Our target is an FAD-binding FR-type domain-containing protein from Pseudomonadota: MAKPTPRVLEVIGTRYITPNMCRVTLGGAGMVDFPIDQESAYIKLMFPQDADSRPLMRTYTVSVQREDAIDVDFALHETEGPASAWARNAQVGNQILIGGPGPKKAH

We start from this 83-residue minibinder: SRERRLKRRVDRLERRVQKLKPTKQIQQLKKILKMILYMIKEDEKEEGKDGEEAEEELNWFERALDQLEGLVERAEKRKKEKQ

Computed backbone of the complex, before any changes:
């Protein structure tokens, strides 16, 4: 419904929390005005396409939130999509465009 | 219009990035700029938005471009220091 807020984030760390789960920590100036209490909130990762200027969007969850960073967890499977491929190759200093966070669902 | 000014800002940033060595990080910045330009153009086509909503969406594009400009400035500094 509402358009996701575009934010340019930077990779500040990556680590495997299991053999098939990569945790990427995102920070940088795009975290300014990121709302509080967004653990479990959805974000849209936005990826370029070769033949189309329209971004590919993939929904992920804020797993951990800190004051100036968020952690996003990527399940790495044999069938690799654009988000898993990005996460596997992410290095500190890489940039990513995201949208969000979206509204947090009540429990 | 603000959309026209935003598109001109993207164009200026693209020209600045073009002058930098095409490292992986610089190629990522180019792709992000293209995606933001696409989003601005799609926003410009959207009709029937209330004026407050329209202004807030443009504010978000400006902030995203501020974030990108900061990254471009850091890359430009590294180029000058190596010369």

The binder's second helix lies against the target's V8, M46, P48, P55 and L97, while its third runs past the target's K3, P6 and E10. Every structure and outcome here is computed: plausible, but untested by experiment. Replacements are always in the binder, and the parent sequence is the best design so far.

## Candidate 1

We begin with Q25K and I32V. Q25 grazes the target's G93 and Q95; I32 nestles against its V8, Q95, I96 and L97. The complex is predicted to be far weaker than the parent's. The lysine makes only glancing contacts, and valine, one carbon shorter, loses the target's V8 and I96, probably leaving that patch underfilled.

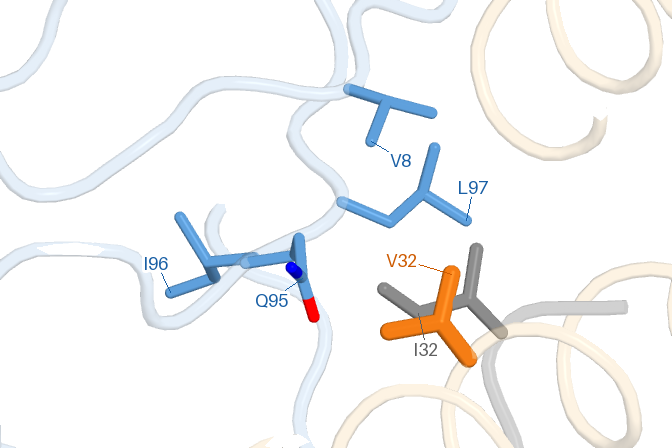
I32V beside the target's V8, Q95, I96 and L97, with the old side chain gray, the new orange and the target blue. Throughout, dashed lines are the polar contacts of just the one model drawn; the description keeps to bonds found in a majority of the models.

## Candidate 2

Next come F61E and Q67W. F61 rests on the target's P6, and Q67 hydrogen-bonds to its V8 backbone. Predicted binding weakens sharply. No reliable pose emerges, so we can only suspect the charge in a greasy spot or the bulky tryptophan.

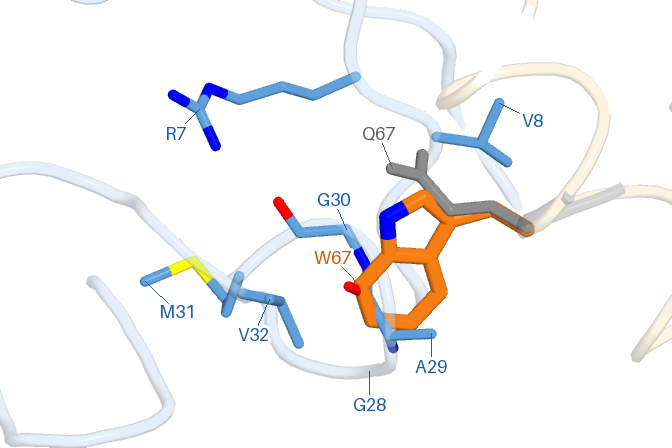
Q67W, laid onto the parent's pose, near the target's R7, V8, A29 and G30.

## Candidate 3

Now take I32L and E57Q. I32 occupies its hydrophobic patch, and E57 forms a salt bridge with the target's K3. This pair seems to hurt modelled binding badly. Leucine keeps only the target's L97, and glutamine touches K3 without pairing charges. Isoleucine's shape may matter as much as its size.

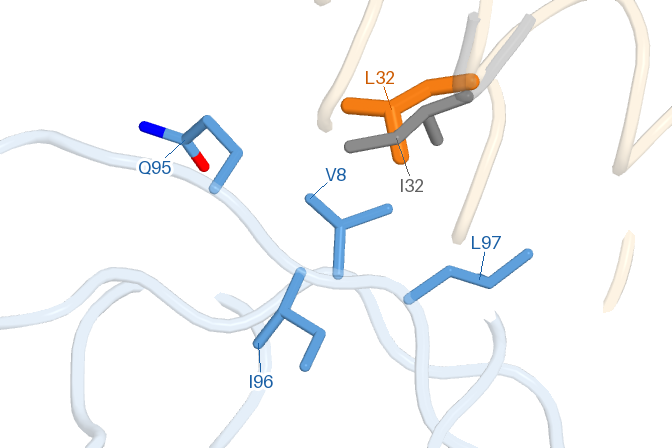
I32L with the target's V8, Q95, I96 and L97.

## Candidate 4

Here we have K31Y and Y38V. K31 leans on the target's P48, and Y38 covers its S53, R54 and P55. Relative to the parent sequence, the prediction disfavors complex formation. The pose shifts, Y31 hardly reaches the proline, and V38 meets only the target's D52. Valine probably cannot span the loop as a ring does.

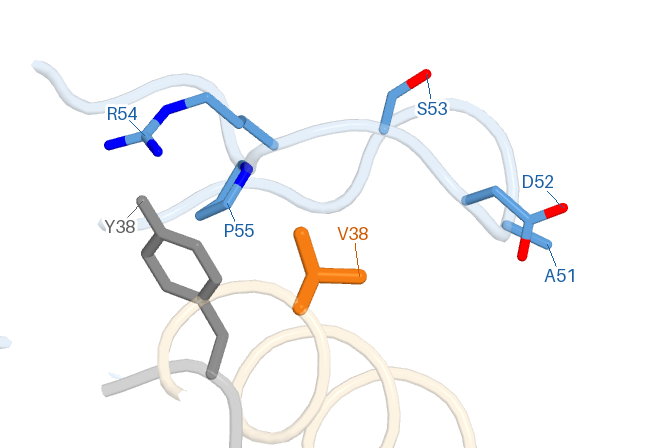
Y38V beside the target's loop from A51 to P55.

## Candidate 5

K24I changes a residue with no steady partner, and K31E changes the one on the target's P48. Together they leave the predicted interaction about the same. I24 brushes the target's Q91 and N94, while E31 keeps the proline contact, which apparently needs no positive charge.

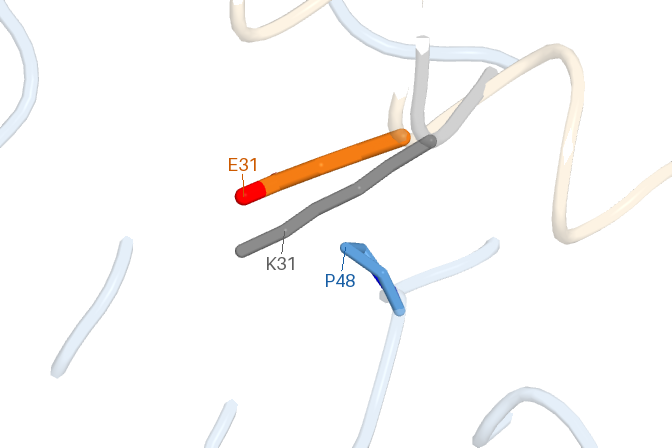
K31E next to the target's P48.

## Candidate 6

Consider L29M and L71F. Both leucines touch the target's Q95, and L71 also meets its E10. The binder comes out less sticky in the model. M29 only skims that glutamine, F71 moves onto the target's V8, and the binder's I32 and M35 lose contacts. Extra bulk may disturb the packing nearby.

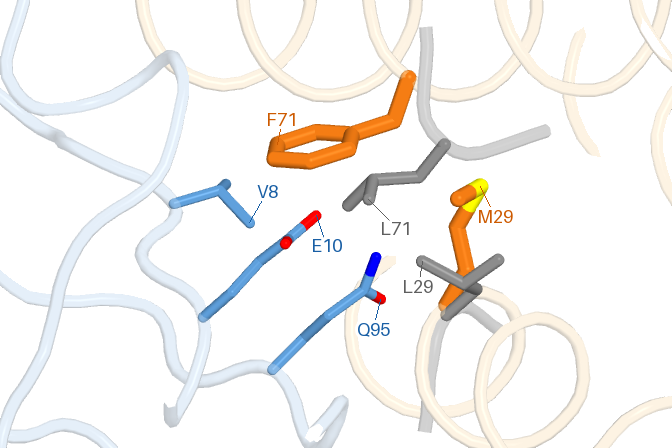
L71F and L29M around the target's V8, E10 and Q95.

## Candidate 7

Now for Y38D and M39I. Y38 lies along the target's S53 to P55, and M39 touches its M46. We expect a much looser complex than the parent's. In a shifted pose, I39 finds the target's P55, but D38 just grazes its A51. Losing the ring's broad surface is a likely cost.

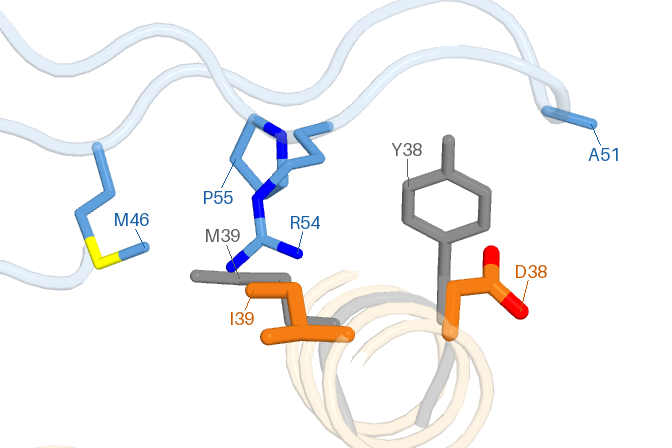
M39I and Y38D near the target's M46, A51, R54 and P55, with the old binder laid onto the new pose.

## Candidate 8

Next are K31M and Q67K, at the contact with the target's P48 and the hydrogen bond to its V8 backbone. Predicted binding holds roughly steady. The pose shifts, M31 keeps the proline, and K67 bonds to the target's P6 backbone instead. That substitute bond may offset the like charge of the target's nearby R7.

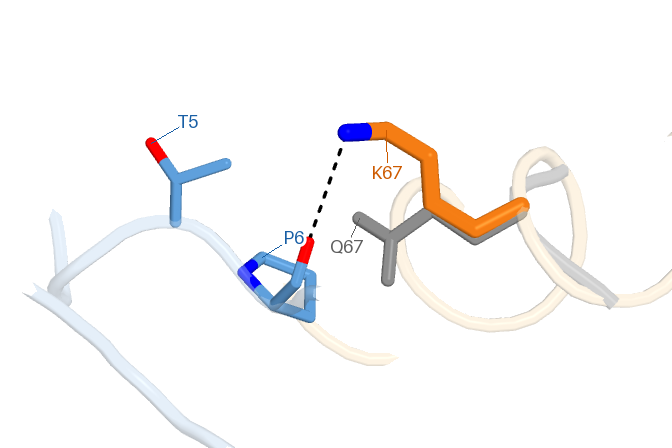
Q67K by the target's T5 and P6, with the old binder laid onto the new pose.

## Candidate 9

Take Q25Y and K31F. Q25 lightly touches the target's G93 and Q95, and K31 sits on its P48. The computed effect on binding is very harmful. The rings settle on the target's G93 and A51, the pose shifts, and the binder's M35 loses the target's M46 and F47. Bulk at the edge may pry the center loose.

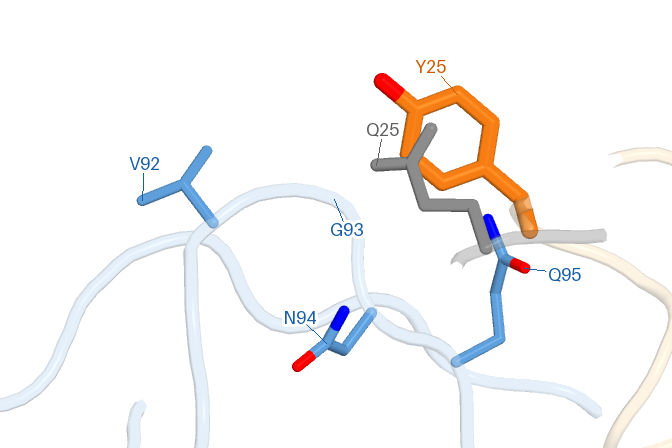
Q25Y alongside the target's V92 to Q95.

## Candidate 10

Here are K34G and L71A. K34 has no steady target contact, while L71 presses on the target's E10 and Q95. The prediction favors complex formation, and this becomes the parent sequence. G34 makes no lasting contact, and A71 just brushes the target's V8 and Q95. Elsewhere, the binder's Q25 gains a backbone hydrogen bond to the target's Q95, and Y38 reaches its D52. A smaller residue 71 may let the helices settle, though neither replacement is tested alone.

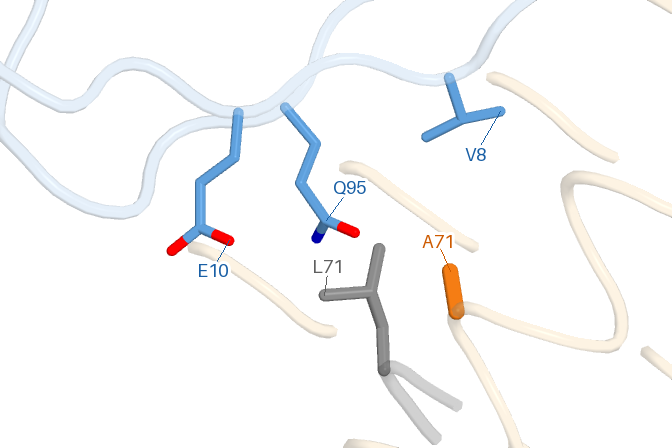
L71A near the target's V8, E10 and Q95.

## Candidate 11

On this parent we try Y38S and L68Q. Y38 now spans the target's D52 to P55, and L68 touches its V8. The predicted interaction weakens greatly. There is no trustworthy pose to inspect, but trading two packing side chains for polar ones plausibly removes too much hydrophobic surface.

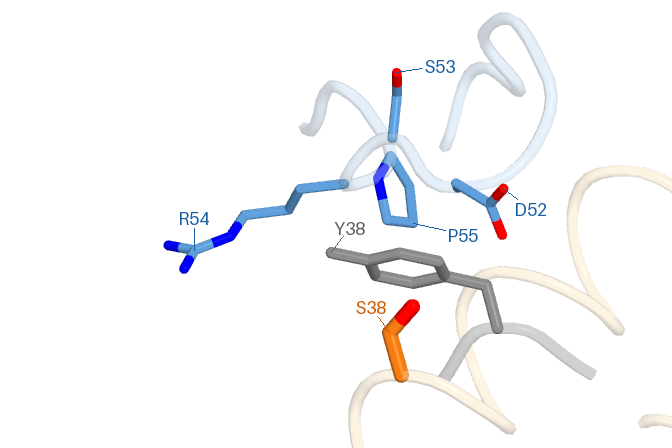
Y38S, laid onto the parent's pose, by the target's D52 to P55.

## Candidate 12

Y38A changes the same tyrosine on the target's loop, and R63L changes a residue resting on the target's P6. The modelled binder is far less sticky. The pose shifts, L63 moves to the target's V32, and A38 retains only its S53. Again, the missing ring is a likely culprit.

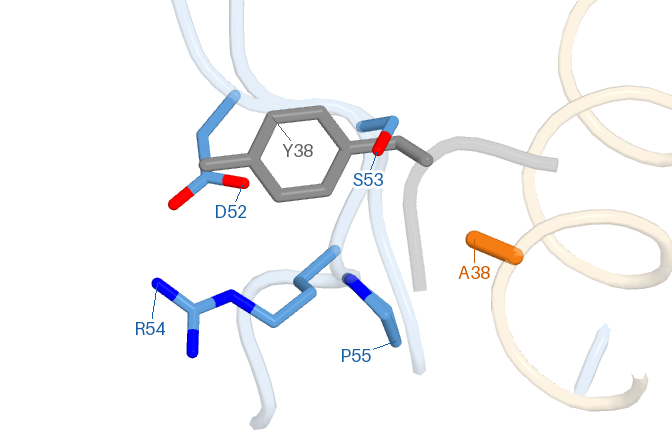
Y38A facing the target's D52 to P55.

## Candidate 13

Now come E57Y and L68Y, in place of the salt bridge to the target's K3 and the contact with its V8. Binding is predicted to be much weaker than the parent's. Y57 reaches the target's M46, P55 and M57, and Y68 hydrogen-bonds to its E10 and Q95. But the pose shifts and the binder's M35 loses the target's L97, so the new contacts may come at the expense of better ones.

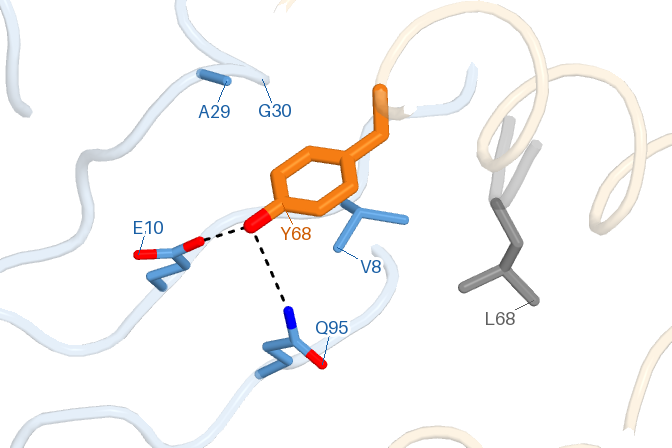
L68Y among the target's V8, E10, A29 and Q95, with the old binder laid onto the new pose.

## Candidate 14

Consider Q25V and K31D. Q25 touches the target's G93 and makes a backbone hydrogen bond with its Q95; K31 rests on its P48. Predicted binding improves, and both replacements join the parent sequence. V25 makes only light contacts, and D31 keeps the proline. The binder's K24 and Q28 now hydrogen-bond to the target's N94, and K24 also to its N89 backbone. Compact valine may give those neighbors room, but we cannot divide the credit.

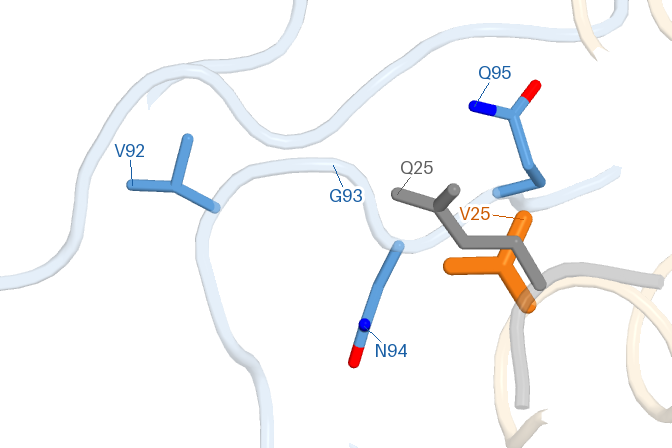
Q25V alongside the target's V92 to Q95.

## Candidate 15

Next we take M35Q and Y38Q. M35 sits among the target's M46, F47, P48, P55 and L97, and Y38 covers its D52 to P55. The pair seems to hurt modelled binding. Both glutamines hydrogen-bond to the target's backbone, yet Q35 loses the target's F47 and L97, and Q38 its P55. Polar bonds appear to be poor compensation for this packing.

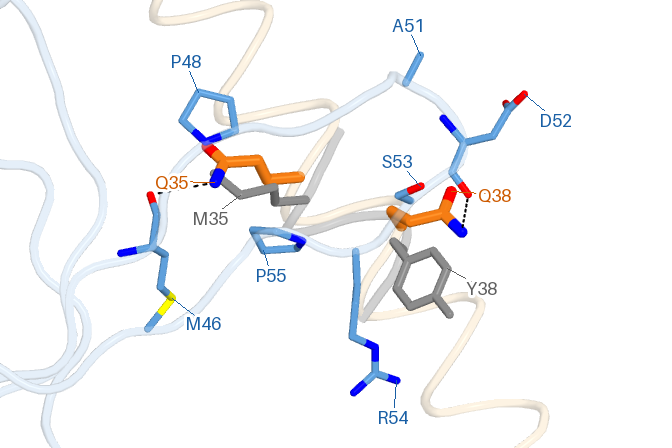
M35Q and Y38Q with the target's M46, P48 and A51 to P55.

## Candidate 16

Here are E14R and K24T. E14, on the first helix, has no steady partner; K24 bonds to the target's N89 and N94. Predicted complex formation is essentially unaffected. R14 forms a salt bridge with the target's D52, while T24 gives up both hydrogen bonds. Gain and loss may cancel, or both may be minor.

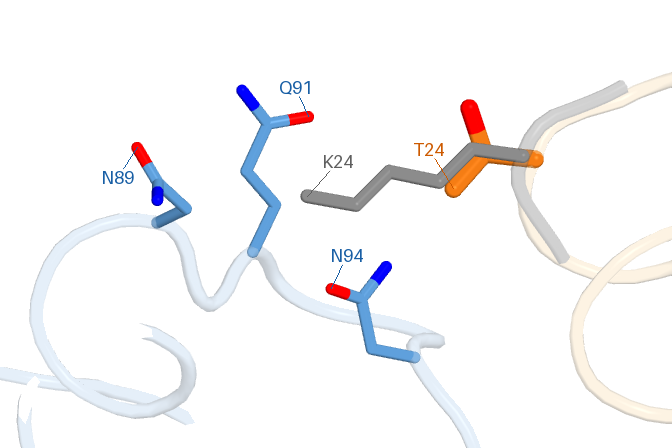
K24T near the target's N89, Q91 and N94.

## Candidate 17

K41R and E73N change two residues without steady target contacts. They leave the computed interaction much as it was. Neither new side chain engages the target, which probably explains why.

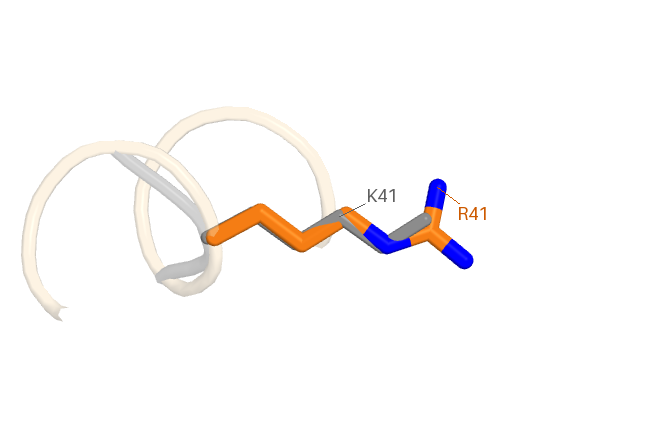
K41R, with no target residue close enough to draw.

## Candidate 18

Now take K24Y and L68E. K24 bonds to the target's N89 and N94, and L68 just grazes its V8. The model makes this binder far less sticky. It adopts a different pose, with Y24 at the target's R7, P35 and P101, and E68 on its P103. A charge beside the hydrophobic patch may destabilize the original arrangement.

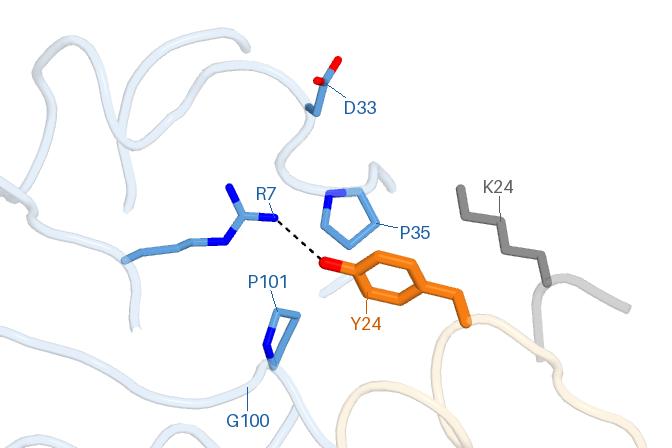
K24Y near the target's R7, P35 and P101, with the old binder laid onto the new pose.

## Candidate 19

Consider M35Q and E57F. M35 fills the patch around the target's M46 and L97, and E57 pairs with its K3. We expect far looser binding than the parent's. The pose shifts, Q35 slides toward the target's Q49 and A51, and F57 lands on its M46 and P55. M35Q fares worse here than alongside Y38Q, hinting that replacing E57 carries its own cost.

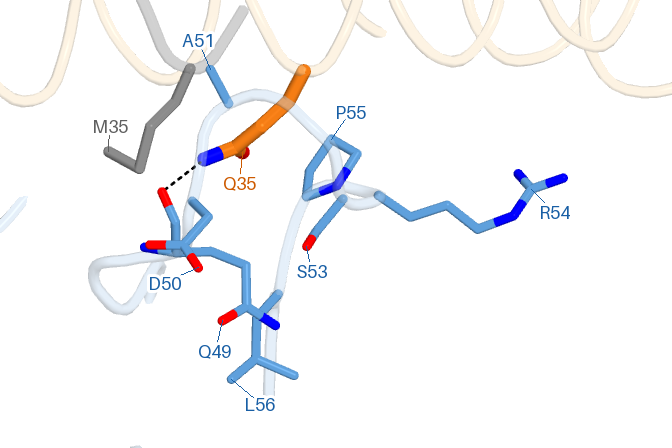
M35Q by the target's Q49, A51, S53 and P55, with the old binder laid onto the new pose.

## What this target asks of a binder

The best design is candidate 14, which carries Q25V, K31D, K34G and L71A and is predicted to bind better than the start: SRERRLKRRVDRLERRVQKLKPTKVIQQLKDILGMILYMIKEDEKEEGKDGEEAEEELNWFERALDQLEGAVERAEKRKKEKQ

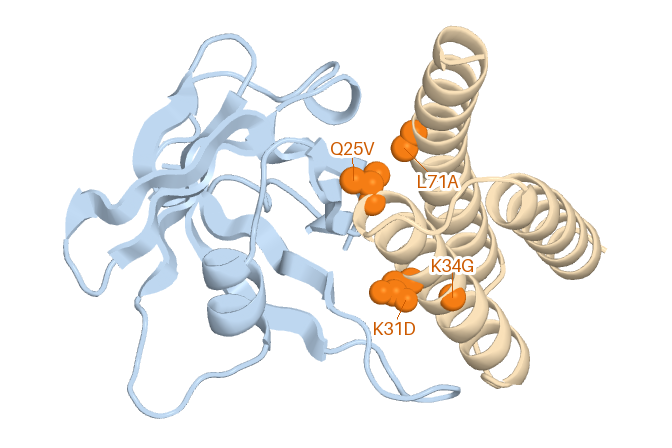
The final complex, with the target pale blue, the binder pale orange and the changed side chains as orange spheres.

Replacements always come in pairs here, so advice on any one position is an inference. The predictions favor a hydrophobic center: the binder's I32 against the target's V8, I96 and L97, M35 against its M46, F47 and P48, and the Y38 ring across its D52 to P55. On the third helix, they favor keeping E57 paired with the target's K3 and leucine at 68. The binder's W60, R63 and A64 cover the target's P6, while Q67 bonds to its V8 backbone.

At the edges, the predictions favor compact side chains at binder positions 25 and 71, with K24 and Q28 offering hydrogen bonds to the target's N94, although K24 seems replaceable. Position 31 accepts acidic, basic or methionine side chains. They argue against reshaping I32, making 35 or 68 polar, shrinking Y38, and adding aromatic rings at 24, 25, 31, 57, 67, 68 or 71.